A minibinder against a Parcubacteria AXH domain-containing protein

A tryptophan on one of the target's strands offers a partner two kinds of chemistry: a broad aromatic face and a ring NH that can donate a hydrogen bond. The target is an AXH domain-containing protein from the Parcubacteria group, and its partner here is a helical minibinder of 89 residues. All structures and binding outcomes described are computed predictions, and none comes from an assay.

Target sequence: MTKRYKVRSKVVLWPGEQGAWHFAYVDKKQSALIRERYKGPRRGFGGIRVAVTLGKTKWETSIFPHKLSGTYLLPLKASIRRAEGIGADDTITFTLDIS

Starting binder sequence: SDELEDRQFFAFGDFVGIGYAILENVEKDKKKVKELRKEFLELAKEFPSVAKLVANFLIHSIRVLVKDPKRKAAQIKILKEVLEEVKSQ

The tryptophan is the target's Trp21, part of an aromatic surface that includes Trp14, Phe23 and Phe64. The binder meets this site with its first and third helices. Each mutant is made from the working design, the best so far, and compared with it. Mutations always refer to the binder.

Consider Y20L, which tends to worsen binding in the model. The binder's Tyr20, on the first helix, lies against the target's His66, Lys67 and Leu68 and hydrogen-bonds to the backbone of Lys67. The leucine mutant cannot be placed reliably on the target, so its contacts are unknown. Leucine has neither the reach of the ring nor its hydroxyl, and either loss could be responsible. Tyrosine stays.

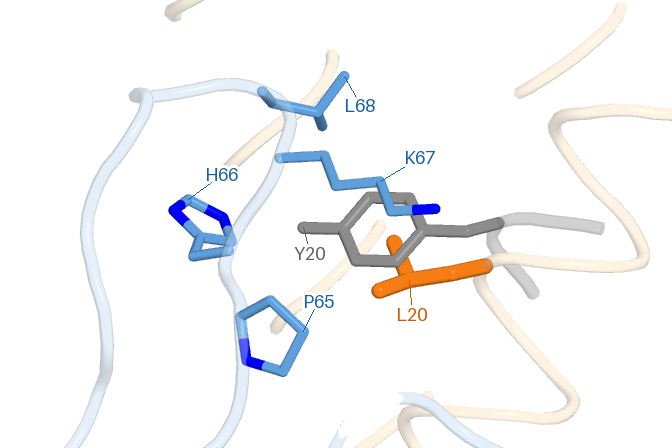
Y20L is shown beside target residues His66, Lys67 and Leu68, with the old side chain gray, the new one orange and the target's residues blue. Each close-up shows one of several predicted models, with close polar atoms joined by dashes; the description keeps to bonds found in a majority of the models.

In our computational screen, L53D is predicted to strengthen binding greatly. Leu53, on the binder's third helix, makes only nonpolar contact with the target's Trp14 and Trp21. Aspartate stays against Trp21 and hydrogen-bonds to it, touches the target's Gly16, and bonds to the backbone of its Glu17. A backbone hydrogen bond links it to Trp14 as well. Elsewhere, the binder's Gln8 and Tyr20 gain hydrogen bonds to the target's Gln18 and His66, respectively, and binder Phe9 reaches target Phe23. The likely explanation is that this seemingly greasy spot holds NH donors that a short carboxylate can satisfy. L53D enters the working design.

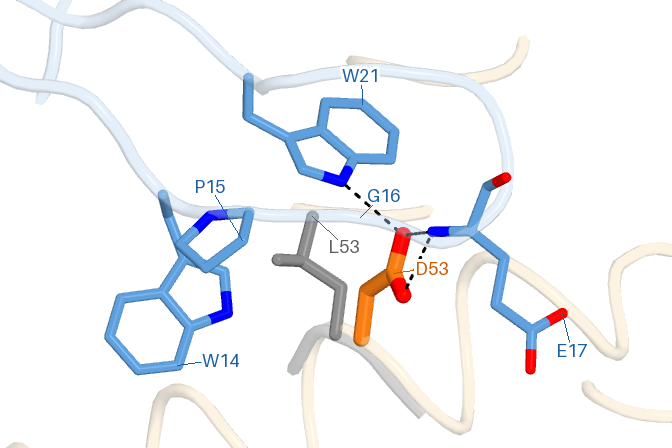
L53D is shown with target residues Trp14, Gly16, Glu17 and Trp21.

Think of F9Q as a neutral mutation for predicted binding. Phe9, on the binder's first helix, spans the target's Trp21, Phe23, Pro75, Leu76 and Lys77. Glutamine retains only Pro75, and the neighboring binder residue Gln8 slips off Trp21. The contacts do not explain why so much lost packing costs so little. The working design keeps phenylalanine.

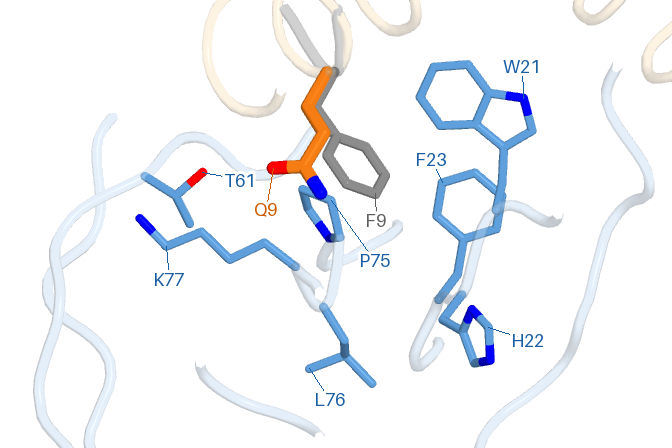
F9Q is shown among target residues Trp21, Phe23, Pro75, Leu76 and Lys77.

According to the prediction, F12Q makes the binder far worse at holding the target. Phe12 sits a turn further along the first helix, where its ring meets the target's Trp21, Phe23 and Phe64. With glutamine, no dependable bound arrangement emerges. A flexible polar amide is probably a poor substitute amid these rings, where it would shed water for little return. The mutation is dropped.

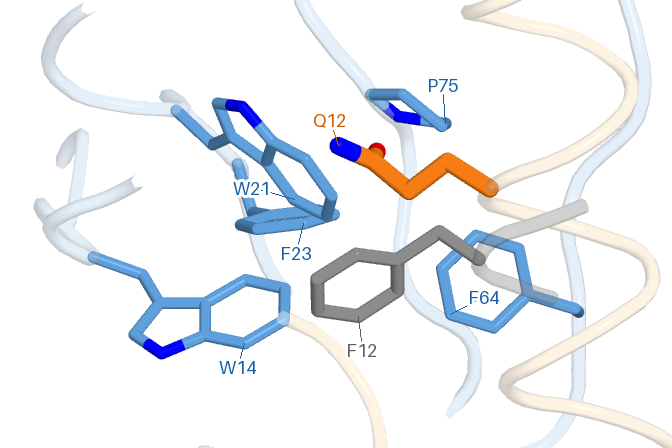
F12Q is shown with target residues Trp21, Phe23 and Phe64.

What is modeled in this case is N56R, and it appears to leave binding unaffected. Asn56, on the binder's third helix, only grazes the target's Trp14. Arginine forms a salt bridge with the target's Glu17, but that glutamate now also lies near the binder's Asp53, a like charge. The attraction and repulsion may offset each other. Asparagine is retained.

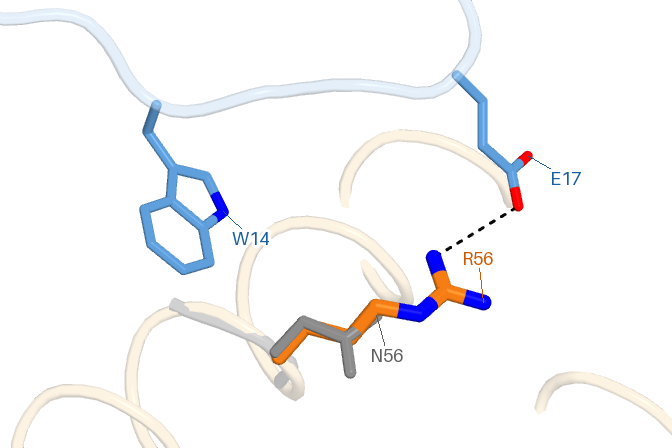
N56R is shown near target residues Trp14 and Glu17.

Here I18M is examined, and predicted binding is essentially unaffected by it. Ile18, on the binder's first helix, rests against Phe45 in a target loop, and methionine does the same. Binder Gln8 loses its hydrogen bond to target Gln18, and binder Phe12 parts from target Phe64, without evident cost. Either nonpolar side chain seems adequate beside Phe45, and isoleucine stays.

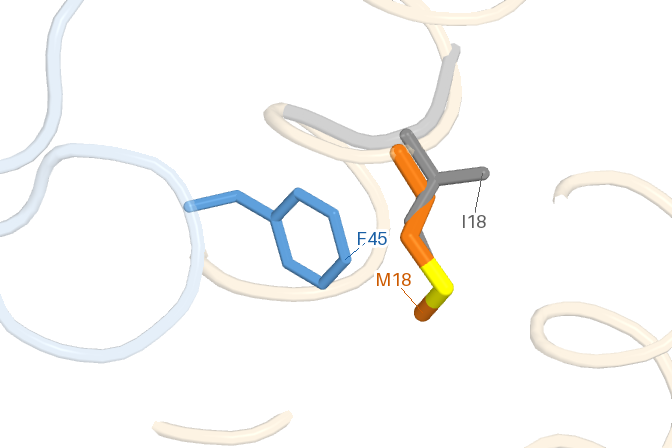
I18M is shown next to the target's Phe45.

Consider D14N, which is expected to leave binding much as it is. Asp14, on the binder's first helix, only brushes the target's Gly44 and Phe45, and asparagine is equally peripheral. The mutation removes a charge while preserving shape, but that charge has no evident partner on the target, which probably accounts for the indifference. The working design is unchanged.

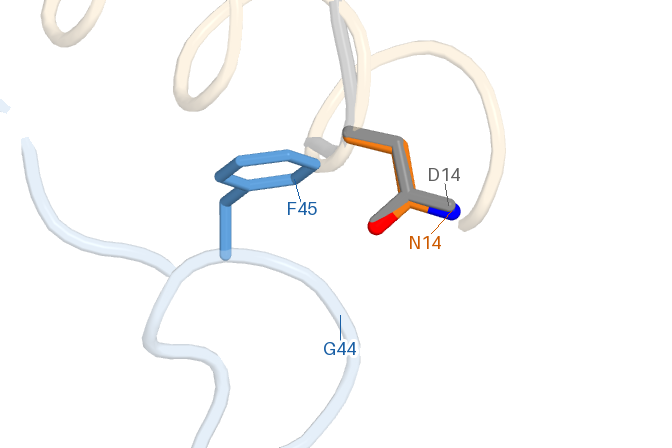
D14N is shown beside target residues Gly44 and Phe45.

In our computational screen, F9N is predicted to leave binding about the same. Asparagine keeps contact with the target's Pro75 but gives up Trp21, Phe23, Leu76 and Lys77, and binder Gln8 again leaves Trp21. The binder's Glu5 and Val16 pick up contacts with the target's Ala78 and Phe64, respectively. Since glutamine is tolerated without those gains, the simpler inference is that the phenyl ring at position 9 contributes little on balance. The mutant is not carried forward.

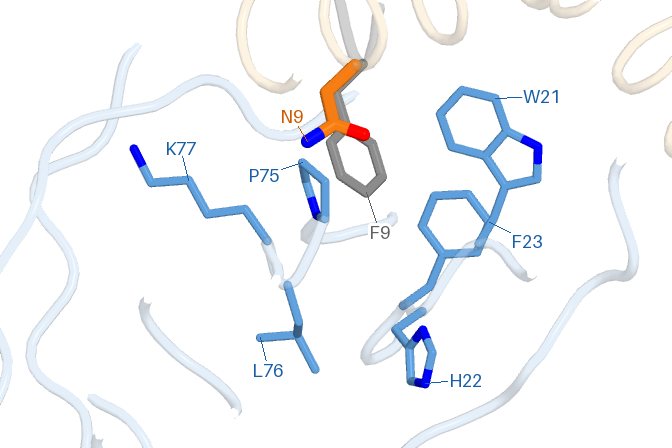
F9N is shown among target residues Trp21, Phe23, Pro75, Leu76 and Lys77.

Think of G13I as a downgrade to computed binding. Gly13, on the binder's first helix, scarcely reaches the target's Phe64. Isoleucine presses against that ring, as does the binder's Val16, while binder Glu5 meets target Ala78 and binder Ala21 meets target Phe45. However, the hydrogen bond from binder Tyr20 to target His66 disappears. The branched side chain may push the helix into a less favorable seat, in which case added contact is a sign of crowding. Glycine stays.

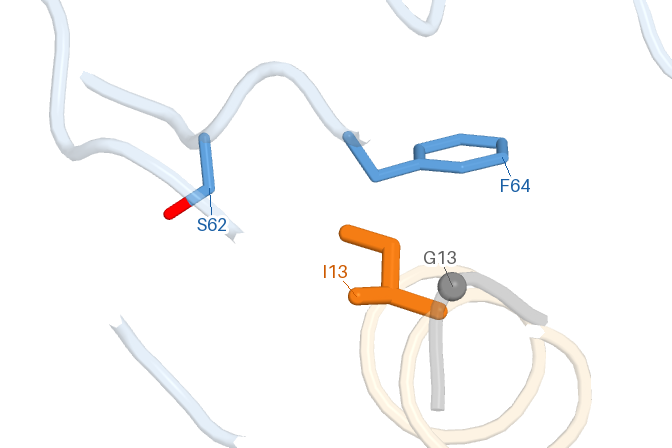
G13I is shown with target residues Ser62 and Phe64.

According to the prediction, D53K makes the binder much worse at holding the target. The binder's Asp53 is hydrogen-bonded to the target's Trp21 and the backbone of Glu17, whereas the lysine mutant yields no trustworthy complex to inspect. Lysine is long and positive, and its ammonium group cannot accept hydrogen bonds, so it presumably matches neither the space nor the donors. Aspartate is kept.

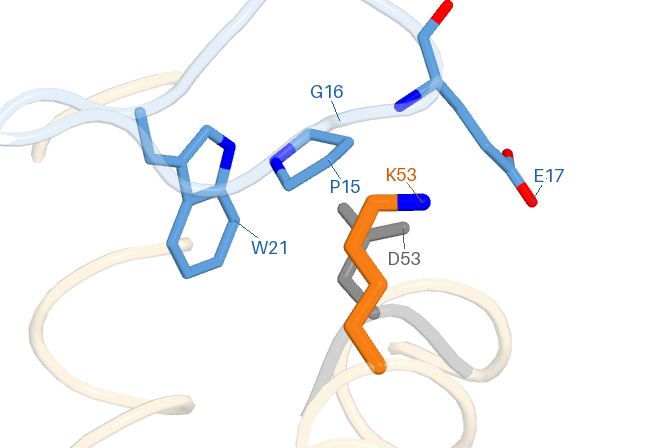
D53K is shown with target residues Pro15, Gly16, Glu17 and Trp21.

What is modeled here is S49K, and it appears to make little difference to binding. Ser49, on the binder's third helix, touches the target's Glu17 and Gln18 and hydrogen-bonds to the former. Lysine still touches both, but loses the hydrogen bond and forms no salt bridge, and Glu17 ends up close to the like charge of binder Asp53. The serine's bond seems dispensable, perhaps because water can replace it. Serine remains in the working design.

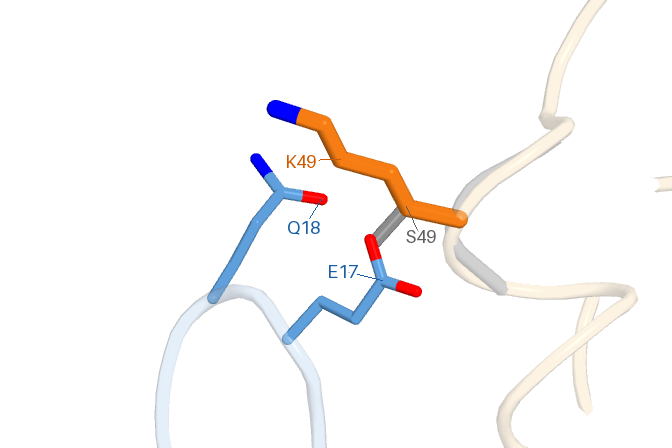
S49K is shown beside target residues Glu17 and Gln18.

Here F9W is examined, and predicted binding is enhanced by it. Like phenylalanine, the binder's new Trp9 lies against the target's Trp21, Phe23 and Pro75, but it exchanges Leu76 and Lys77 for His22. Nearby contacts shift too: binder Phe57 gains target Phe23, while binder Phe12 loses both Phe23 and Phe64. The larger indole may fit against the target's strand well enough to add something that phenylalanine, glutamine and asparagine do not. A position that tolerates smaller residues can thus still reward a larger one. F9W joins L53D in the working design.

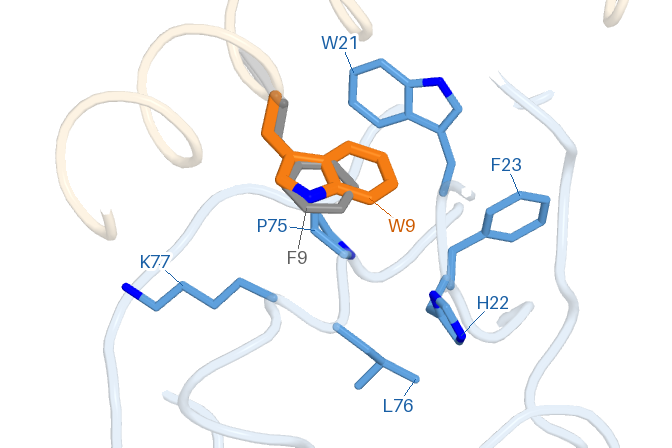
F9W is shown among target residues Trp21, His22, Phe23 and Pro75.

Consider D53V, which tends to worsen modeled binding. Valine keeps nonpolar contact with the target's Trp21 but loses aspartate's hydrogen bonds and its contact with target Gly16. The binder's Ser49 also comes away from the target's Glu17 and Gln18, and binder Gln8 no longer bonds to Gln18. Like leucine and lysine, valine has no side-chain acceptor, which supports the inference that the carboxylate secures this target loop. Asp53 stays.

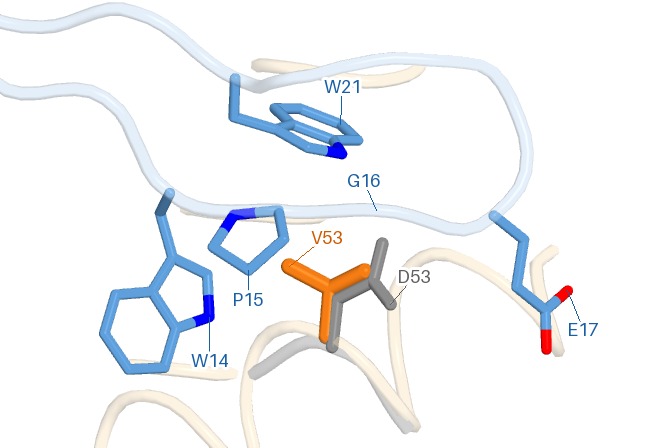
D53V is shown with target residues Trp14, Gly16, Glu17 and Trp21.

In our computational screen, E24P is predicted to leave binding roughly unchanged. Glu24, late in the binder's first helix, forms a salt bridge with the target's Lys67. Proline makes no lasting contact with the target, although binder Val66 now meets target Leu68. A salt bridge at the rim is often worth little in water, and proline may be tolerated because it falls near the end of the helix. Glutamate is retained.

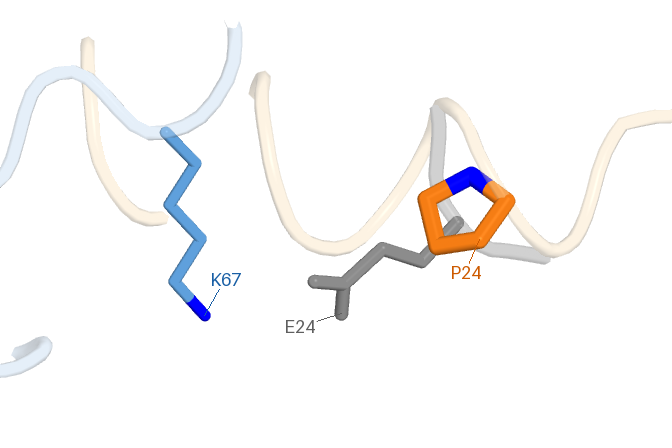
E24P is shown near the target's Lys67.

Think of N56H as a neutral change for computed binding. Histidine, like the asparagine it replaces on the third helix, makes only glancing contact with the target's Trp14. Taken with the arginine mutant, this suggests that position 56 lies too far toward the edge to matter much. The mutation is not kept.

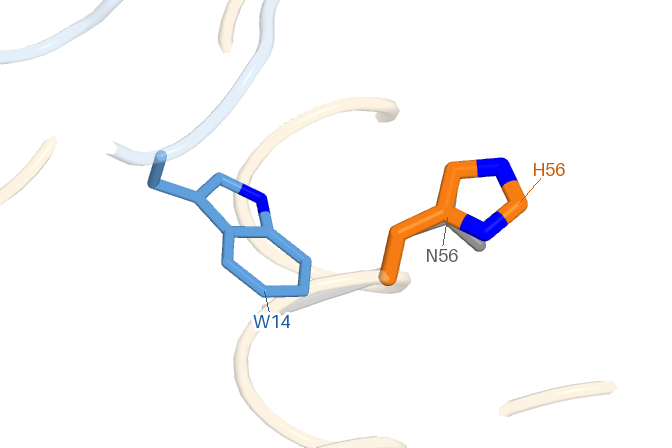
N56H is shown beside the target's Trp14.

According to the prediction, K52H makes the binder no better or worse at holding the target. Lys52, on the binder's third helix, lies along the target's Glu17 and forms a salt bridge with it. Histidine preserves the contact without the bridge. Glu17 now sits near binder Asp53, and binder Gln8 loses its bond to target Gln18, but the binder's Trp9 and Phe12 both gain target Phe64. These changes may balance, or each may be minor. Lysine stays.

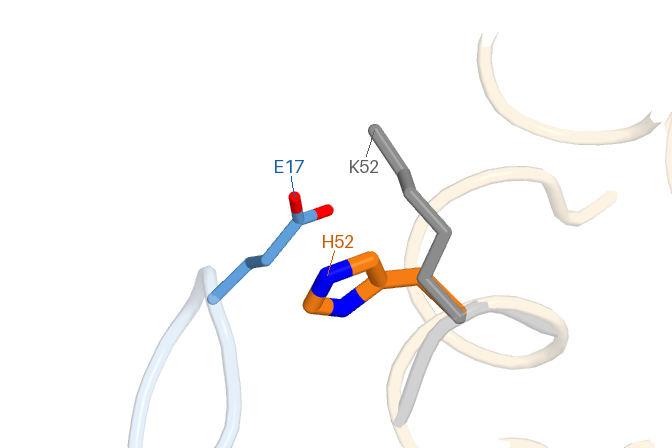
K52H is shown next to the target's Glu17.

What is modeled in this case is E39W, and binding appears unaffected. Glu39, on the binder's second helix, already touches the target's Phe45, and tryptophan meets the same residue without finding another partner. As with I18M, changing the side chain offered to this loop brings no evident benefit, possibly because the contact is exposed. The working design keeps glutamate.

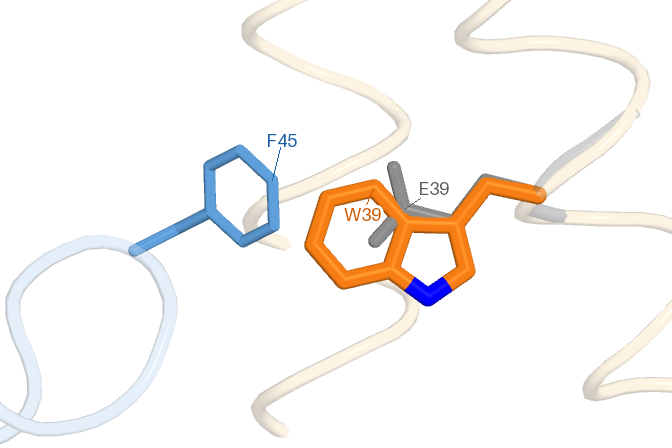
E39W is shown next to the target's Phe45.

The best design overall is F9W/L53D, which is predicted to bind far better than the start and has a confidently modeled interface.

Final binder sequence: SDELEDRQWFAFGDFVGIGYAILENVEKDKKKVKELRKEFLELAKEFPSVAKDVANFLIHSIRVLVKDPKRKAAQIKILKEVLEEVKSQ

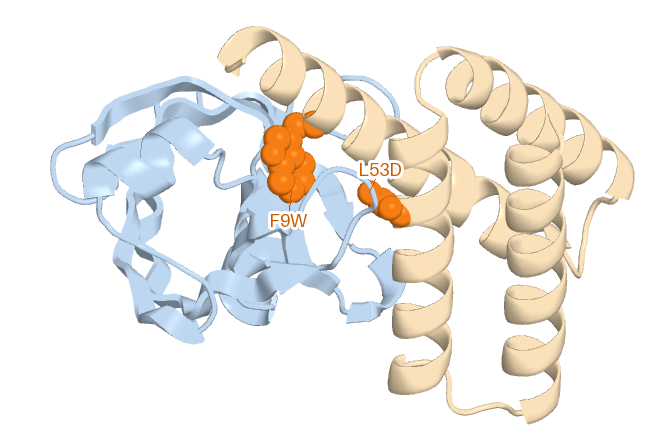
The whole final complex is shown with the target pale blue, the binder pale orange and the side chains changed by F9W/L53D as orange spheres.

The predictions favor a binder that serves both chemistries of the target's Trp21. At binder position 53 they call for aspartate, a short acceptor that bonds to that tryptophan and the adjacent loop backbone; leucine, valine and lysine are all to be avoided. Around the target's aromatic surface they favor tryptophan at binder position 9 and phenylalanine at 12, where glutamine is very costly. Tyrosine is preferred to leucine at position 20, against the target's His66 to Leu68, and glycine to bulky isoleucine at 13, opposite the target's Phe64.

Binder positions 14, 18, 24, 39, 49, 52 and 56 tolerate the substitutions tried, and making or breaking a salt bridge among them changes predicted binding little. The predictions reward well-placed aromatic rings and a carboxylate matched to the target's hydrogen-bond donors more than extra charge or bulk at the margins.